User: The target is the lactose/cellobiose-specific PTS IIA subunit from Coriobacteriales: MDDMNKIEMACFEIIANVGSARSCFIEAIDLAGEGKIEEAEARVAEGEQFFLTGHAKHGEMIAQEAGGEHIDPSIILIHAEDQLMSAETFKILAGKFIDLAKKNA

The starting antibody Fv is: VH: EVQLVQSGAEVKKPGSSVKVSCKASGYSSVLYAGSWVRQAPGQGLEWMGVIIAYFGITNYAQKFQGRVTITADESTSTAYMELSSLRSEDTAVYYCARQDFSPGVRGVYWGQGTLVTVSS VL: NFMLTQPHSVSESPGKTVTISCTRSSGSIRSGPVQWYQQRPGSAPTTVIYETHQRPSGVPDRFSGSIDSSSNSASLTISGLKTEDEADYYCQSIDFSSLVEVFGGGTKLTVL

Here is the predicted structure of the unmutated complex.
Amino acid sequence: MDDMNKIEMACFEIIANVGSARSCFIEAIDLAGEGKIEEAEARVAEGEQFFLTGHAKHGEMIAQEAGGEHIDPSIILIHAEDQLMSAETFKILAGKFIDLAKKNA
Amino acid sequence: EVQLVQSGAEVKKPGSSVKVSCKASGYSSVLYAGSWVRQAPGQGLEWMGVIIAYFGITNYAQKFQGRVTITADESTSTAYMELSSLRSEDTAVYYCARQDFSPGVRGVYWGQGTLVTVSS
Amino acid sequence: NFMLTQPHSVSESPGKTVTISCTRSSGSIRSGPVQWYQQRPGSAPTTVIYETHQRPSGVPDRFSGSIDSSSNSASLTISGLKTEDEADYYCQSIDFSSLVEVFGGGTKLTVL
Repeated sequence: MDDMNKIEMACFEIIANVGSARSCFIEAIDLAGEGKIEEAEARVAEGEQFFLTGHAKHGEMIAQEAGGEHIDPSIILIHAEDQLMSAETFKILAGKFIDLAKKNA
Repeated sequence: EVQLVQSGAEVKKPGSSVKVSCKASGYSSVLYAGSWVRQAPGQGLEWMGVIIAYFGITNYAQKFQGRVTITADESTSTAYMELSSLRSEDTAVYYCARQDFSPGVRGVYWGQGTLVTVSS
Repeated sequence: NFMLTQPHSVSESPGKTVTISCTRSSGSIRSGPVQWYQQRPGSAPTTVIYETHQRPSGVPDRFSGSIDSSSNSASLTISGLKTEDEADYYCQSIDFSSLVEVFGGGTKLTVL
């Protein structure tokens, strides 16, 4: 697989992993709203594993560019970035909804 | 909602080729992985290959390497799978599947299947 | 390259809960999303779970997906089992680093 194919595949790997992470975090919010605090926390932990996998792949791309290999912007790269930020936002929100659910317990 | 509609059933002779189409409708997206899967009578699902449509990047299962070609035409929202040097063992239902990454349509969608019969 | 192993068949009575396992042979089950497909005789597969936990619109909430890192497996759980759930079920995972898709061998669910 040449260097261009590797960058493109990294973008799809980020999208897949952070998409799974985002789904976990949204489910954790739903579980917290149902009062299922331990299940919500477990679901956040599942989401964090997917998030770390996608984030690590993104860090490899940053390291490549910092090492002098230019990465051309593309729509799929932009989408990988926006999905990563979306997943991080829902991680933060899941934590806050779990905290809120604990207060109302 | 994404719908995948495949071309109709085909009867082929050994040694010939078949090209199955898979047209997407209901939403136009280029952010998908298009997969081809077949199922011989009474058997499970067998992966043949995949295309990342936006980049035209493909990969094929080793069993089909050299006989299968997967392409996509983004202007018509249609993917194609061509299998050459057909044998009777290639008699199967051929499915396209799309894993879409676009907001609002994220998911995995299946075509209805295309029966390809290889007989003399 | 890895394999996904499913039991050949499972059975259970209406109203009960069944769990279908999908065990990954090498590498982590968490390294890619796990999809679950239902296929009734003579029909195309349909998606009941995508991205490990997600239900498509129209799939009842009695279908759920989960993963277990200790056994390196994914599971499809169907609660409140109905006779209409009788079908073959396939798990699938994608390795995006190599662009390889792997299907499990399928599980025939019988509702007695």

Every structure and binding outcome here comes from prediction, not measurement.

With each chain numbered sequentially, H: and L: marking the heavy and light chains, and target residues unprefixed, the first variant is L:G32W with L:E51L. L:G32 in CDR-L1 grazes F50, and L:E51 in CDR-L2 hydrogen-bonds to S23. What is the expected effect on binding?

Advisor: Binding is expected to diminish, so the starting Fv remains the working design. No reliable pose emerges. The tryptophan may crowd the interface, and leucine cannot make the side-chain hydrogen bond, but neither cause is established.

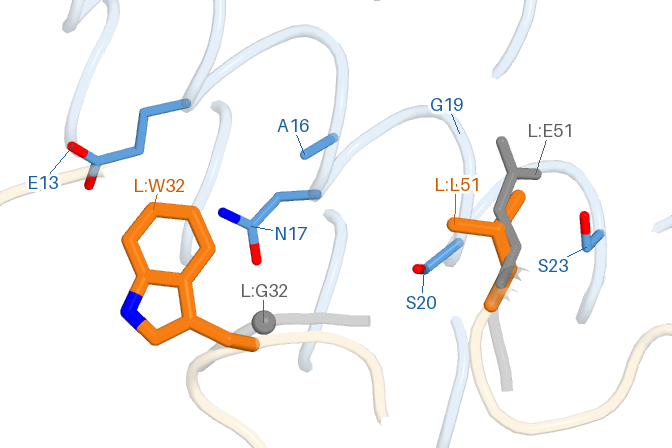
L:E51L and L:G32W are shown near A16, N17, S20 and S23, with old side chains gray, new ones orange and target residues blue. Each close-up shows one of several predicted models, with close polar atoms joined by dashes; the discussion ignores those that don't recur across predictions.

User: H:P103 in CDR-H3 rests against H79. Does H:P103W, together with L:E51Q at the residue bonded to S23, bind more tightly than the working design?

Advisor: Yes, it is predicted to bind far more tightly, and both replacements enter the working design. H:W103 still meets H79, while L:Q51 bonds to S20. H:L31 gains I15, H:V105 gains G19, and the H:S102 backbone hydrogen-bonds to H79. A broad ring may suit the histidine, and a neutral amide this acidic target, though their contributions cannot be separated.

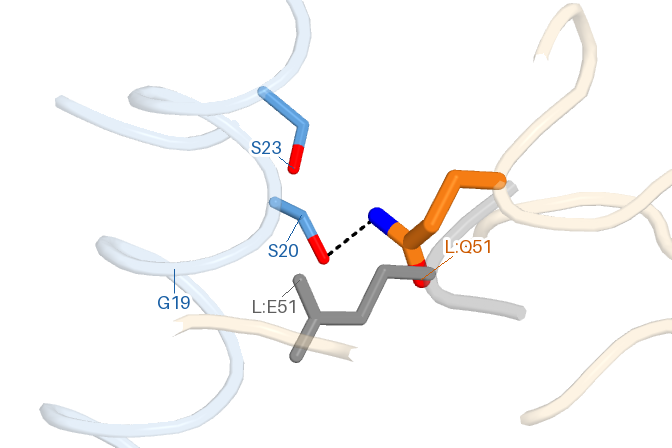
L:E51Q is shown with G19, S20 and S23.

User: H:F55 in CDR-H2 lies against E8 and I76. Would H:F55H lose grip on the target?

Advisor: Yes, its predicted grip loosens sharply, so H:F55 stays. Histidine hydrogen-bonds to E8 but leaves I76, and H:W103 moves from H79 to R22. The new polar bond probably cannot make up for the lost nonpolar packing.

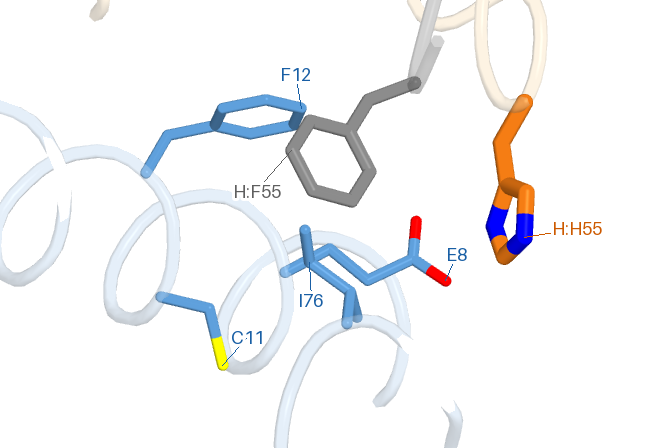
H:F55H appears with E8, F12 and I76.

User: H:S102 bonds to H79 through its backbone, and L:P33 in CDR-L1 touches F50. How should H:S102H with L:P33F affect binding?

Advisor: The pair is expected to weaken it and is dropped. H:H102 keeps the backbone bond, and L:F33 spreads over A16, N17, S20 and F50. However, H:F101 loses A16 and H:L31 loses I15, suggesting that the added bulk displaces useful packing.

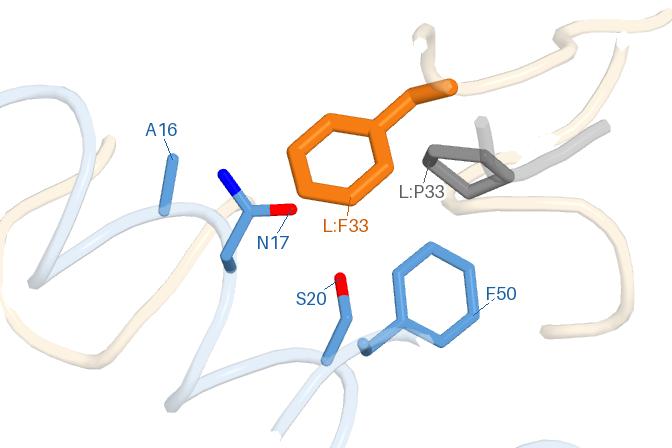
L:P33F is drawn with A16, N17, S20 and F50.

User: Does H:S102L alone, at that same partner of H79, give tighter binding?

Advisor: No, predicted binding is far weaker, and serine stays. There is no dependable pose to interpret. Both larger residues tried here occur in weaker variants, so space may be limited.

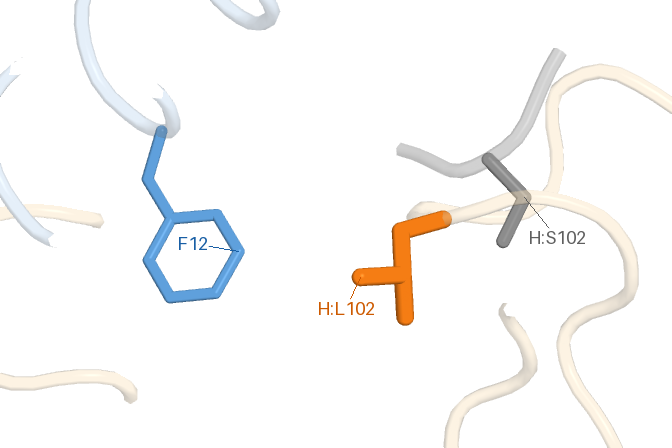
H:S102L is shown with F12.

User: H:F101 in CDR-H3 covers F12 and A16, while L:S97 in CDR-L3 brushes M9 and E13. Would H:F101Y with L:S97N loosen the grip?

Advisor: Yes, the modelled grip is much looser, so neither is kept. Both new residues retain the old partners, but H:L31 loses I15, H:Y54 loses I76 and H:I57 loses M9. The tyrosine hydroxyl may be unwelcome on this nonpolar patch, though the asparagine could also contribute.

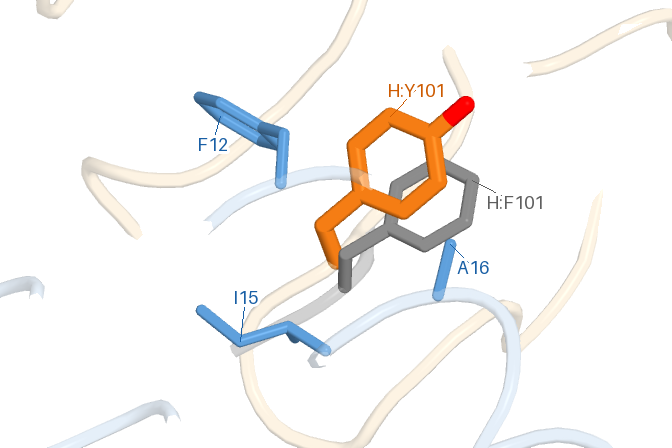
H:F101Y appears with F12, I15 and A16.

User: L:H53 in CDR-L2 lies against R43 and E46 and hydrogen-bonds to both. What is expected from L:H53N combined with H:F101Y, at the position covering F12 and A16?

Advisor: Binding is expected to fall greatly, leaving the working design unchanged. The pose is too uncertain to assign contacts. Both variants containing H:F101Y fare badly, which casts suspicion on it, but the shorter asparagine might also fail to bridge R43 and E46.

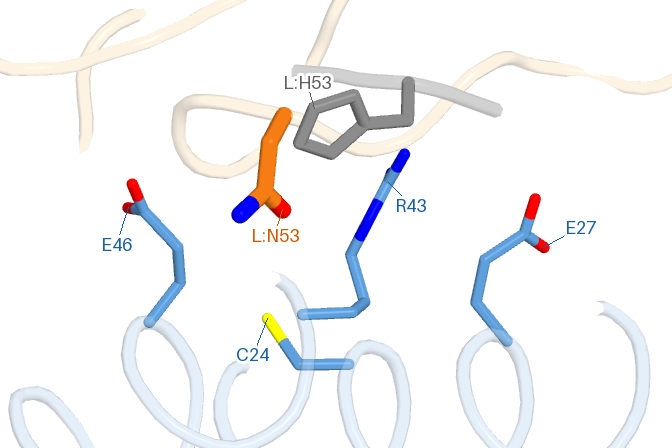
L:H53N is drawn with E27, R43 and E46.

User: H:L31 in CDR-H1 contacts I15, while L:T52 in CDR-L2 has no consistent partner. Does H:L31Y with L:T52H bind more tightly?

Advisor: No, it is predicted to bind much less tightly and is set aside. H:Y31 meets I76 and H79 instead of I15, and L:H52 reaches E46 and F50. Meanwhile H:F101 leaves A16 and H:V105 leaves G19. The hold on the helix bearing I15, A16 and G19 seems to matter more than these additions.

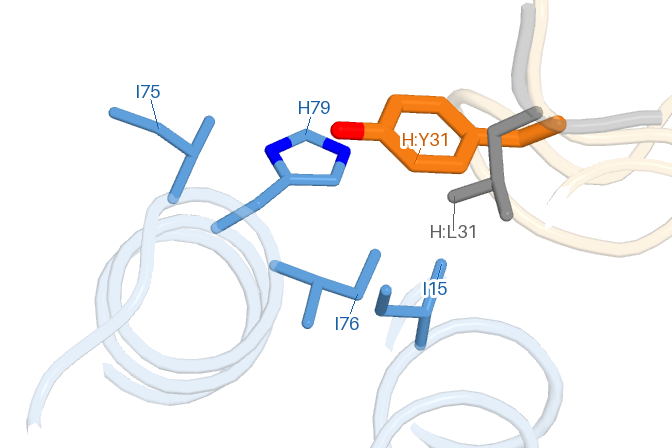
H:L31Y is shown with I15, I76 and H79.

User: In CDR-H2, H:Y54 touches I76, and H:I57 touches E8 and M9. Would H:Y54E with H:I57D lose grip?

Advisor: Yes, the computed grip loosens, and neither carries forward. The binder shifts, H:E54 has no stable contact, and H:W103 loses H79. H:D57 meets M4 but sits close to the similarly charged E8. Repulsion and lost hydrophobic contact are both plausible causes.

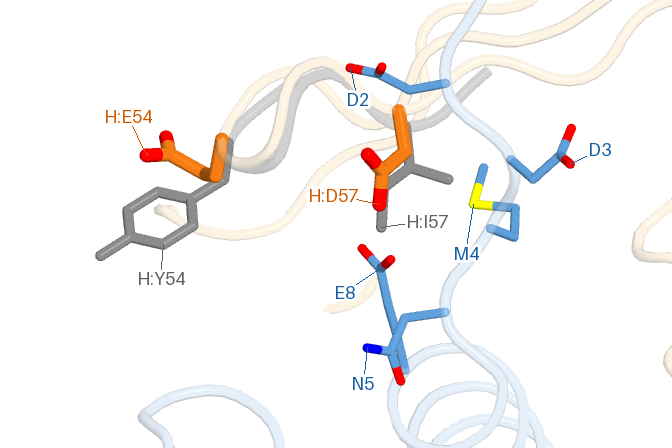
H:I57D and H:Y54E appear with D2, D3, M4, N5 and E8, with the old binder overlaid on the new pose.

User: What effect is expected from H:I57Y, again at the contact with E8 and M9, plus L:R30S in CDR-L1, where arginine skims E46 and F50?

Advisor: Weaker binding is expected, so the working design stands. H:Y57 hydrogen-bonds to E8, while L:S30 touches Q49 and makes a backbone bond with T53. The pose shifts, however, taking H:L31 off I15 and H:V105 off G19, which may outweigh the new bonds.

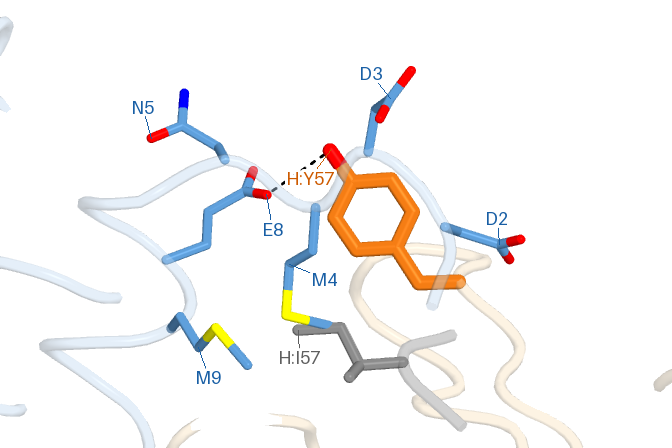
H:I57Y is drawn with M4, N5, E8 and M9.

User: L:G32 lightly touches F50, and L:F96 in CDR-L3 sits on F12 and A16. Does L:G32N with L:F96I bind more tightly than the working design?

Advisor: Yes, tighter binding is predicted, and both replacements are adopted. L:I96 keeps F12 and A16 and adds E13, while L:N32 still only grazes F50. The gain comes despite L:Q54 losing its bond to E27. A branched aliphatic side chain may fit this helix better than a flat ring, but neither replacement is tested alone.

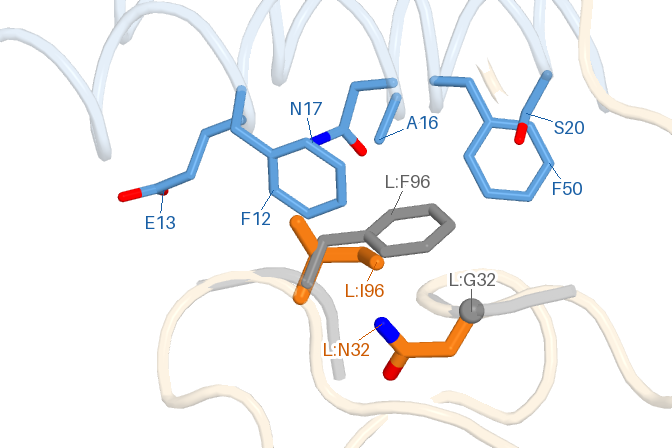
L:F96I and L:G32N are shown with F12, E13, A16 and F50.

User: Would L:S97N on its own, where serine brushes M9 and E13, cost any grip?

Advisor: Yes, the predicted grip slackens, so serine remains. Asparagine retains only the faint contact with E13, a change too small to explain the result clearly.

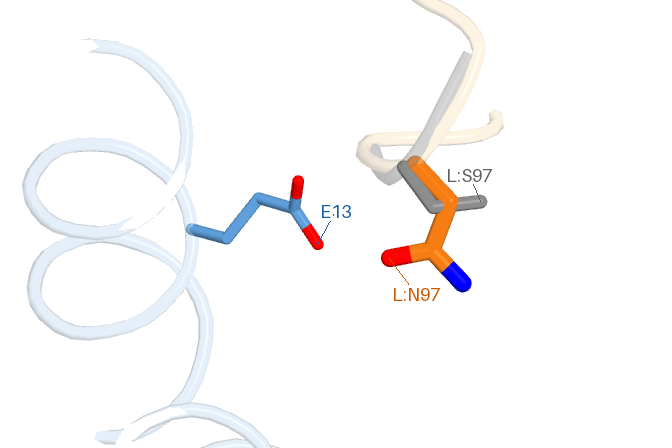
L:S97N appears with E13.

User: How should binding respond to L:S97Q at that same spot, together with H:F55M, which replaces the ring against E8 and I76?

Advisor: It is expected to decline, and both are discarded. H:M55 keeps those partners and adds F12, while L:Q97 stays marginal. H:S102 loses its bond to H79, and L:R30 loses one to Q49. Flexible methionine may brace the interface less well than phenylalanine, though enlarging L:S97 could also be costly.

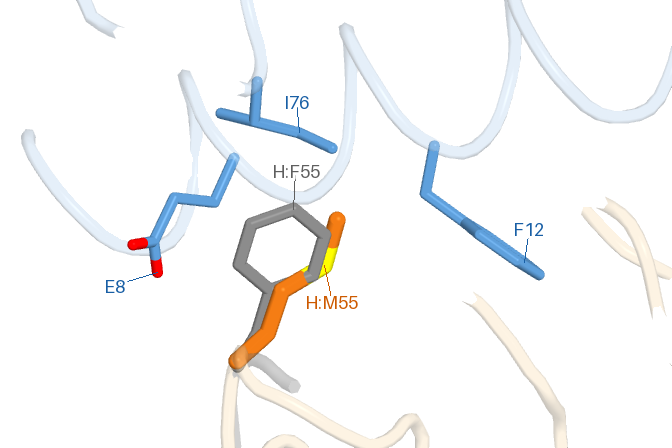
H:F55M is drawn with E8, F12 and I76.

User: In the working design, L:R30 hydrogen-bonds to Q49, and H:F55 still meets E8 and I76. Is H:F55Y with L:R30Y a tighter binder?

Advisor: No, it is modelled as less tight and is not retained. H:Y55 keeps the same partners, while L:Y30 exchanges the Q49 bond for contact with E46. Hydrogen bonds also appear from the H:G104 backbone to Q83 and from L:Q54 to E27, so the contacts offer no clear explanation.

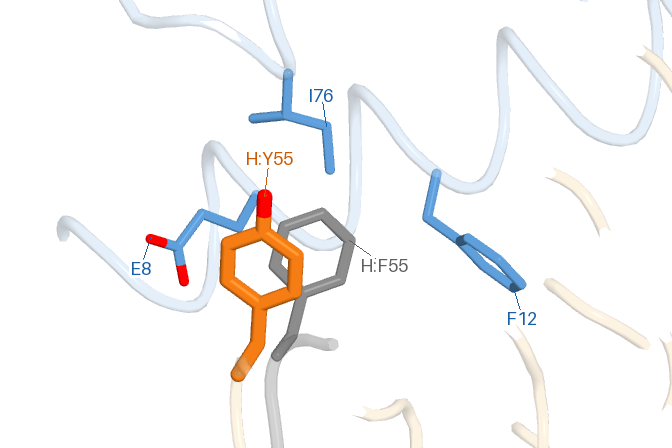
H:F55Y is shown with E8, F12 and I76.

User: H:V30 in CDR-H1 makes no lasting contact with the target. Would H:V30F lose grip?

Advisor: No, its predicted grip tightens, and it joins the working design. H:F30 reaches H79, which H:W103 and the H:S102 backbone also engage. The larger ring probably covers surface that valine cannot reach, outweighing the loss of the bond between L:R30 and Q49.

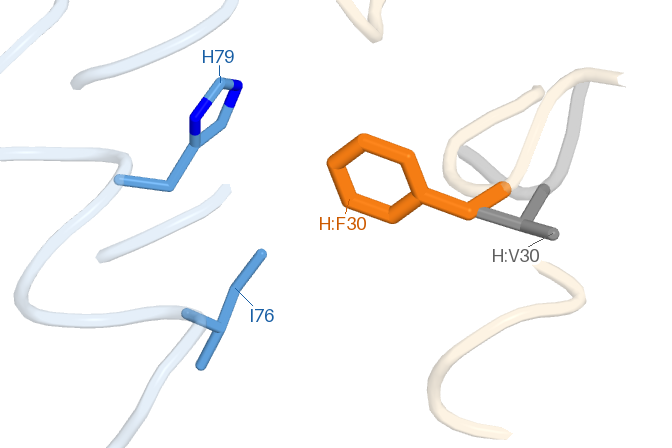
H:V30F appears with I76 and H79.

User: Which design comes out best overall?

Advisor: The one carrying H:V30F, H:P103W, L:G32N, L:E51Q and L:F96I is predicted to bind far better than the start, with a confidently modelled interface. Its sequence is: VH: EVQLVQSGAEVKKPGSSVKVSCKASGYSSFLYAGSWVRQAPGQGLEWMGVIIAYFGITNYAQKFQGRVTITADESTSTAYMELSSLRSEDTAVYYCARQDFSWGVRGVYWGQGTLVTVSS VL: NFMLTQPHSVSESPGKTVTISCTRSSGSIRSNPVQWYQQRPGSAPTTVIYQTHQRPSGVPDRFSGSIDSSSNSASLTISGLKTEDEADYYCQSIDISSLVEVFGGGTKLTVL

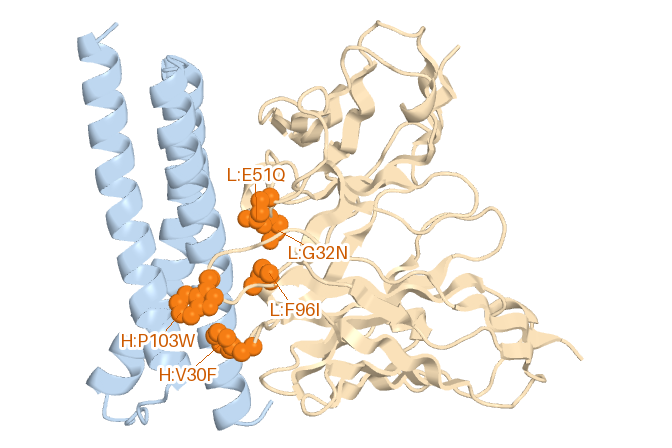
The final complex shows the target in pale blue and the binder in pale orange, with side chains that differ from the start as orange spheres.

User: What does this target want from a binder?

Advisor: The predictions favor nonpolar coverage of the helix running through M9, F12, I15, A16 and G19, supplied by H:L31, H:I52, H:F101, H:V105, L:I96 and L:L99. They favor aromatic rings nearby, with H:Y54 and H:F55 on I76 and H:F30 and H:W103 on H79, where the small H:S102 adds a backbone bond. The polar patches suit hydrogen-bonding side chains, with L:Q51 at S20 and L:H53 bridging R43 and E46.

Single replacements argue against histidine in place of H:F55, leucine in place of H:S102 and asparagine in place of L:S97. Paired ones suggest, less firmly, avoiding negative charge near E8 and a hydroxyl on H:F101. Extra contacts tend not to improve predicted binding when they draw the binder away from I15, A16 and G19.